# Tuning a nanobody against a DUF2442 protein

Our starting design is a 118-residue nanobody facing a bacterial DUF2442 domain-containing protein.

Target: MSTETITQENCAAGITSSAPWRVRTVTVLPNYCLSVTCNDGTTGIVDMSRLISSELAGIFAGLQDKKLFNQVRIELGALTWPNGADLDPVWVHEEMGKNKVWCVSG

Starting binder: EVQLVESGGGLVQAGGSLRLSCAASGFTTSDGRSGWYRQAPGKQRVVVASIISVGRADYPDSVKGRFTISRDNAKNTVYLQMNSLKPEDTAVYYCAKEDGPHLGERHWGQGTQVTVSS

Every structure and outcome here is a model's prediction rather than an experimental result. Numbering runs sequentially along each chain, not by an antibody scheme.

The binder's CDR3 lies along a target strand, pairing backbones with target G84, D86 and D88. CDR2 and nearby framework residues cover target W21, R22, E75, L76 and V90, while CDR1 reaches target D86. Below, residues belong to the binder unless marked as the target's. The starting design is our first lead.

## Y59R/E105M

Y59's backbone hydrogen-bonds to target R22, and E105 rests against target I59. With both replaced, binding is expected to fall sharply. No reliable pose emerges, leaving the cause unclear.

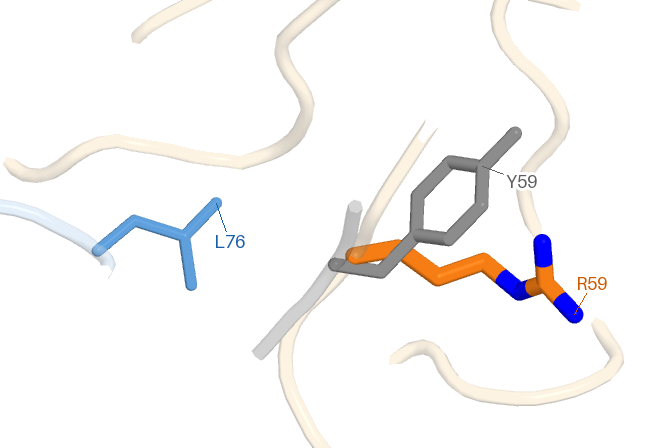
Y59R overlaid on the lead's pose near target L76, with the old side chain gray, the new one orange and the target blue. The close-ups each come from a single predicted structure, whose polar contacts are dashed; the text follows the consensus of the predictions, so the two can differ.

## Y59A/G104M

Both original residues make backbone hydrogen bonds, Y59 to target R22 and G104 to target D86. These substitutions severely undermine the predicted interaction. Without a dependable pose, neither can be singled out.

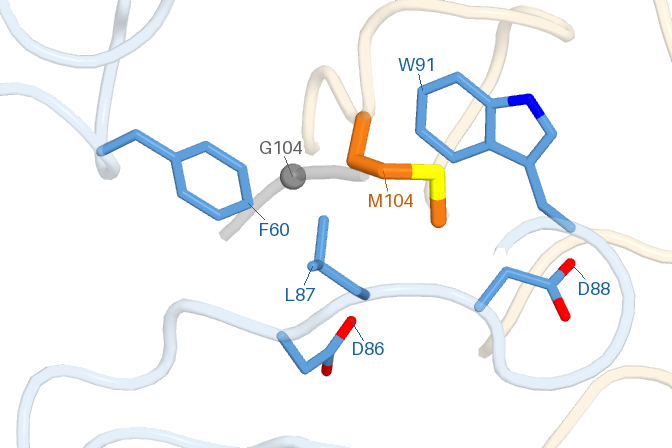
G104M with target F60, D86, L87, D88 and W91.

## R33M/R56W/E105K

R33 forms a salt bridge with target D86, while R56 and E105 touch target W21 and I59, respectively. This mutant is predicted to lose much of its affinity. Its placement is uncertain, though removing the bridge may contribute.

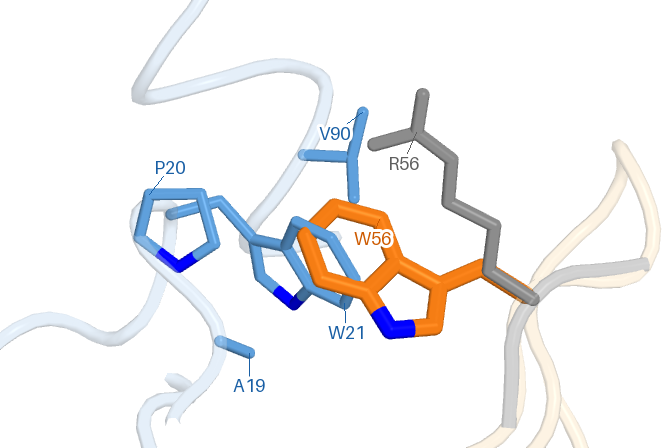
R56W overlaid on the lead's pose near target W21 and V90.

## R33H/S50F

R33 pairs with target D86, and S50 in CDR2 grazes target L76. Against the current lead, this pair greatly lowers predicted affinity. No clear pose results; a lost charge or phenylalanine's bulk could be responsible.

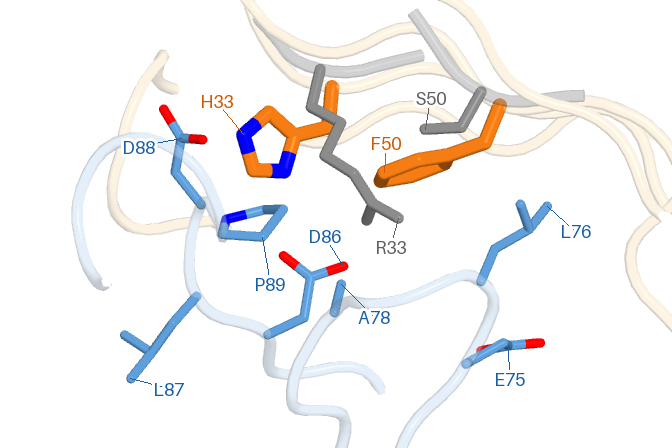
R33H/S50F with target E75, L76, D86 and D88.

## S50V/R56I

In CDR2, S50 skims target L76 and R56 leans on target W21. The computed verdict: a gain in affinity, making this the current lead. V50 now packs against target L76, and I56 keeps the tryptophan contact. Nonpolar side chains probably suit these greasy partners, though the two effects cannot be separated.

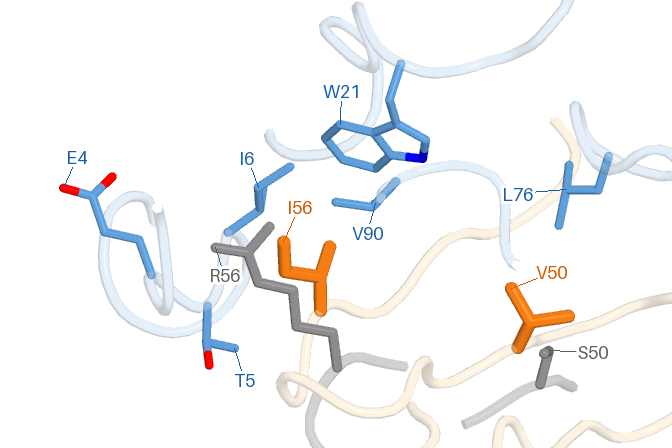
S50V/R56I with target W21, L76 and V90.

## I52T/V54S/I56L

I52 touches target V90, I56 touches target W21, and V54 has no steady partner. With these CDR2 substitutions, binding is expected to increase, and all three carry forward.

T52 keeps its contact, S54 brushes target V90, and L56 spans target W21 and V90. R33 also settles against target D88 and P89. The loop may simply fit more snugly.

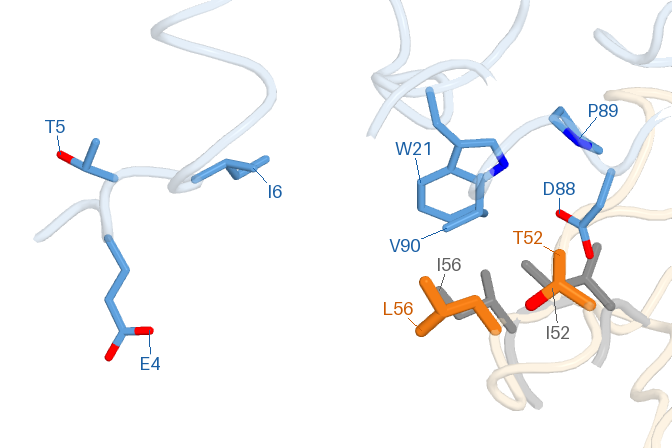
I52T and I56L with target W21, D88, P89 and V90.

## R106L

R106 in CDR3 sits near target R73, forms salt bridges with target E75 and D86, and pairs backbones with target G84. Leucine badly weakens the modelled interaction, leaving no trustworthy pose. The two acids likely need a positive partner.

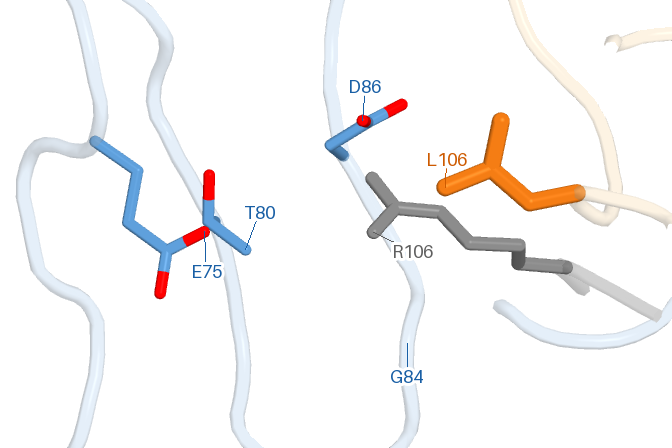
R106L with target E75, T80, G84 and D86.

## D58E/G104A/R106S

D58 bridges to target R22 and touches target L76, while G104 and R106 hold the target strand. The mutant is predicted to bind far more weakly. Its pose is unresolved, but losing R106 could be explanation enough.

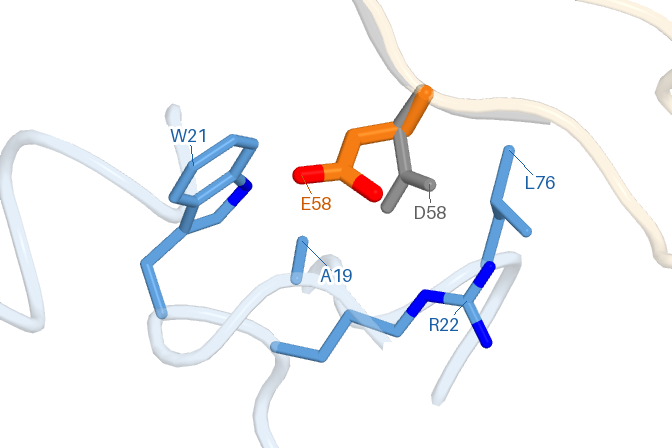
D58E overlaid on the lead's pose near target R22 and L76.

## P101H/G104R

P101 grazes target D88, and G104 pairs backbones with target D86. Relative to the current lead, predicted affinity drops steeply. R104 keeps the backbone bond and adds a salt bridge to target D88, but the pose shifts and R33 loses its bridge to target D86. The new charge pair seems not to repay the disruption.

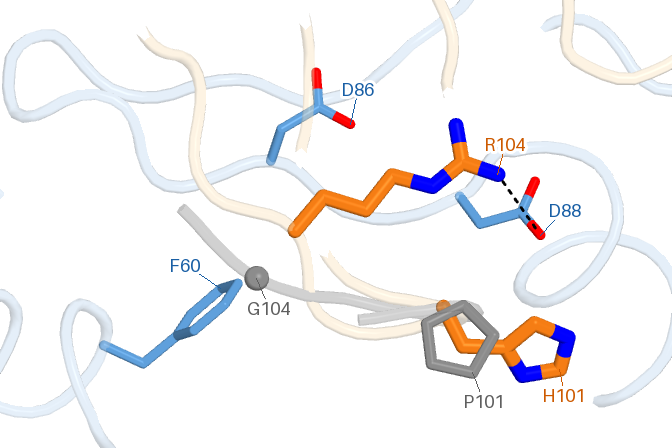
P101H/G104R with target F60, D86 and D88.

## L56Y/E105M/R106F

L56 covers target W21 and V90, E105 meets target I59, and R106 bridges target E75 and D86. The prediction: a large loss of affinity, with no settled pose. Removing R106's charge is again a plausible cause.

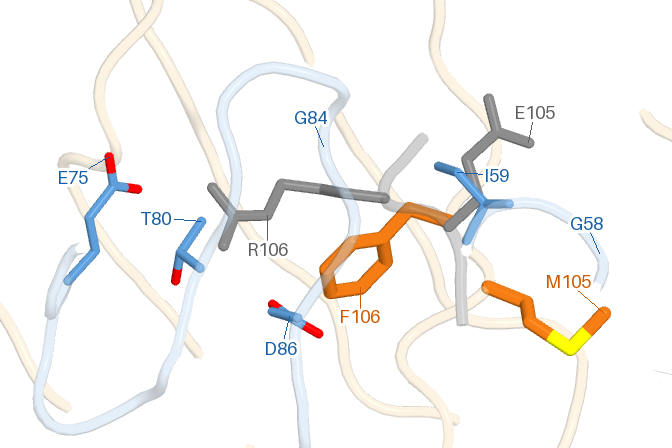
E105M and R106F with target I59, E75 and D86.

## D58S

D58 in CDR2 pairs with target R22 and lies against target L76. With serine here, binding is expected to decrease sharply. S58 still hydrogen-bonds to target R22, suggesting that a neutral bond cannot replace the charge pair. R33 and S53 also lose contacts with target D88.

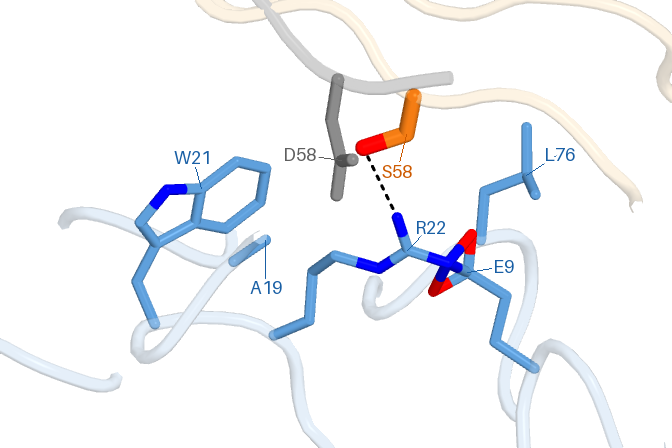
D58S with target W21, R22 and L76.

## T52D/S53Y/G104R

T52 touches target V90, S53 hydrogen-bonds to target D88, and G104 bonds to the backbone of target D86. Together, the substitutions weaken the predicted interaction.

In a shifted pose, D52 bridges to target R22, R104 bridges to target D88, and Y53 meets target W21 and V90. Lost packing by R33 and V47, along with S53's hydrogen bonds, may outweigh these additions.

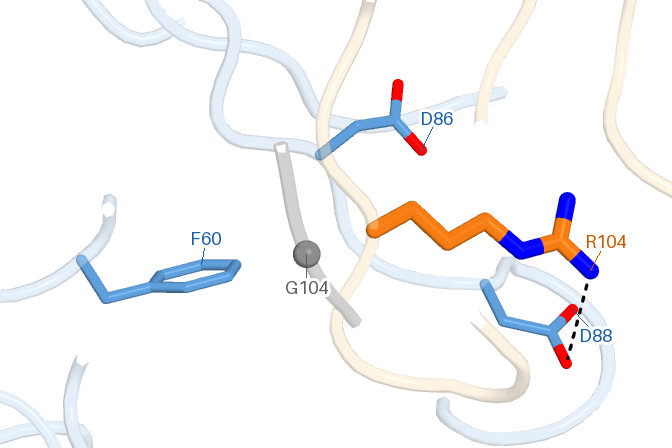
G104R with target F60, D86 and D88.

## D58L/R106Y

D58 forms a salt bridge with target R22, as R106 does with target E75 and D86. This mutant is expected to lose affinity heavily. No convincing pose appears, plausibly because both charges are gone.

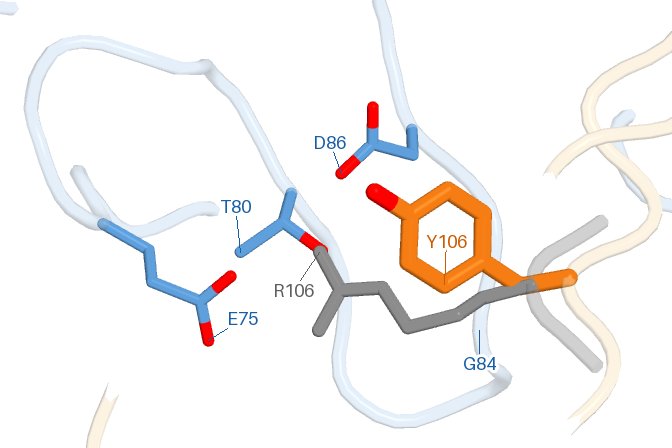
R106Y overlaid on the lead's pose near target E75 and D86.

## R106Q

Glutamine puts a neutral, polar group where R106 meets target E75 and D86. Compared with the current lead, it greatly lowers computed affinity. Q106 only skims target G84 and D86, and framework Y37 lets go of target E75. Polarity alone appears insufficient.

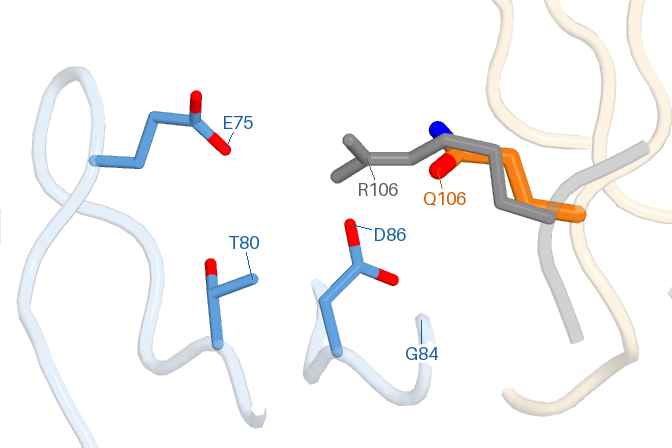
R106Q with target E75, T80, G84 and D86.

## G104F

G104 has no side chain and bonds to target D86 through its backbone. The modelled result for phenylalanine: a large loss of affinity. The ring nestles among target L51, F60, L87, W91 and V104, but the backbone bond disappears, as do S53's bonds to target D88. Hydrophobic contact apparently cannot compensate.

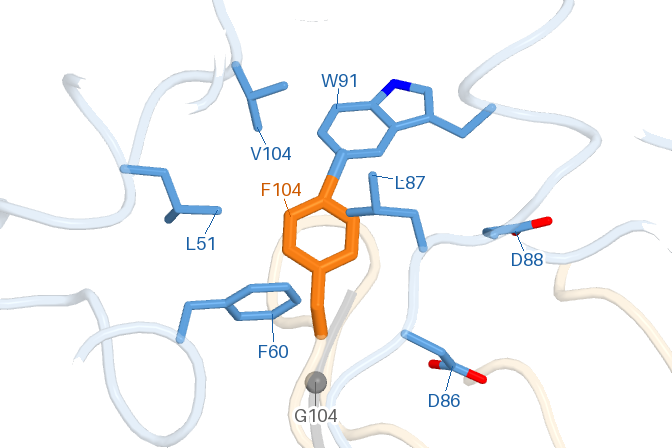
G104F with target L51, F60, L87, W91 and V104.

## E98T

E98 in CDR3 presses against target D86, acid beside acid. With threonine in its place, binding is expected to increase greatly, and this becomes the current lead. T98 hydrogen-bonds to target D86, probably turning repulsion into attraction. That seems to outweigh K64 nearing the like-charged target R22 and L103 leaving target L51.

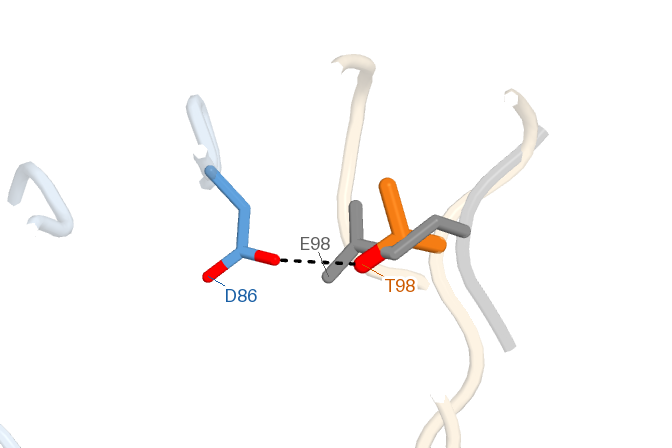
E98T with target D86.

## S54D/H102R/E105W

S54 brushes target V90, H102 hydrogen-bonds to target D88 and W91, and E105 touches target I59. These changes strongly undermine the computed interaction.

The pose shifts, with W105 lying on the target's L56, A57, G58 and F60. Position 102 loses its hydrogen bonds and Y37 releases target E75, which may explain the cost.

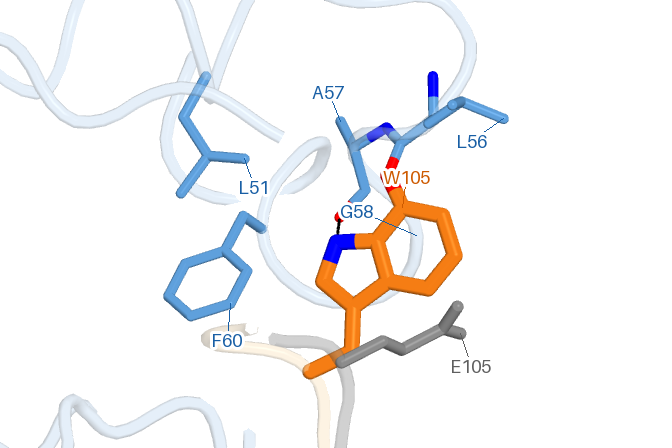
E105W with target L56, A57, G58 and F60, the old binder overlaid on the new pose.

## Y59D/H102A

Y59's backbone bonds to target R22, while H102 engages target D88 and W91. This mutant is predicted to lose affinity. Both backbone bonds survive, but A102 lacks histidine's hydrogen bond to target W91. That may matter, although Y59D could also contribute.

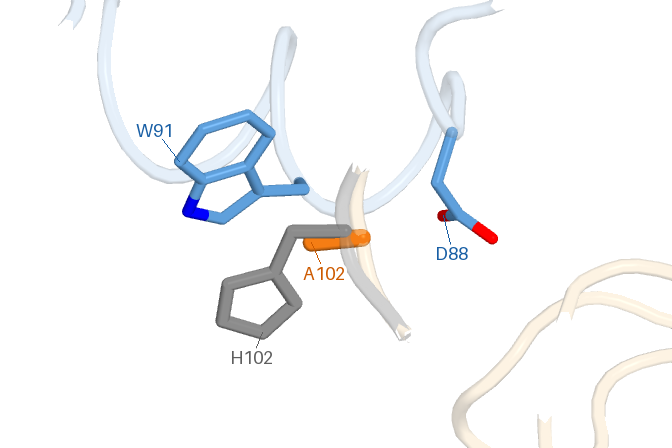
H102A with target D88 and W91.

## D58G/T98R

D58 bridges to target R22, and T98 hydrogen-bonds to target D86. With the current lead as baseline, predicted affinity falls sharply. R98 gains a salt bridge to target D86, but G58 hardly reaches target R22, and Y59 loses its bond there. Given D58S, the missing aspartate is the likelier cause.

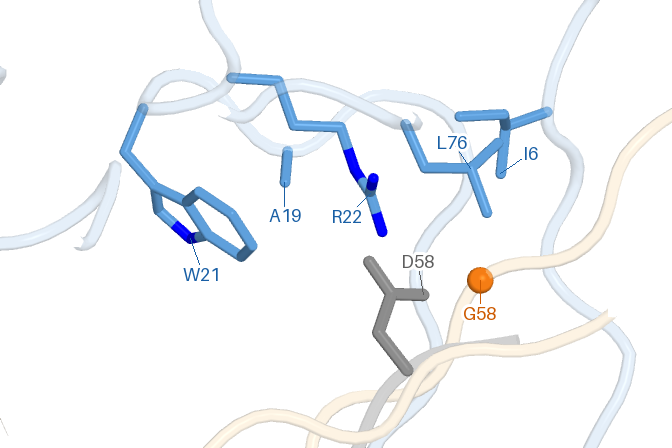
D58G with target W21, R22 and L76.

## The final design and what this target wants

The best design is S50V/I52T/V54S/R56L/E98T, with a confidently modelled interface and far stronger predicted binding than the start.

Final binder: EVQLVESGGGLVQAGGSLRLSCAASGFTTSDGRSGWYRQAPGKQRVVVAVITSSGLADYPDSVKGRFTISRDNAKNTVYLQMNSLKPEDTAVYYCAKTDGPHLGERHWGQGTQVTVSS

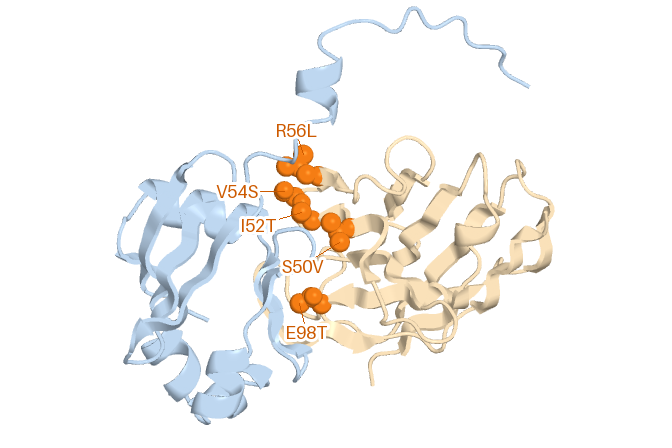
The final complex, with the target pale blue, the binder pale orange and side chains changed from the start as orange spheres.

The predictions favor matched charges: arginine at 106 for target E75 and D86, and aspartate at 58 for target R22. R33 also bridges to target D86, though it is never changed alone. Beside that same acid, position 98 does much better with threonine than with glutamate.

They also favor keeping CDR3's backbone paired with the target, with glycine at 104, H102 against target W91, and L103 on target F60, L87 and W91. In CDR2, modest nonpolar side chains at 50 and 56 suit target L76 and W21, alongside small polar residues at 52 to 54, although this evidence comes from combined substitutions.

Avoid neutralizing 58 or 106, placing an acid at 98, or adding bulk at 104. In these models, new contacts that shift the pose and break existing ones come with weaker predicted binding.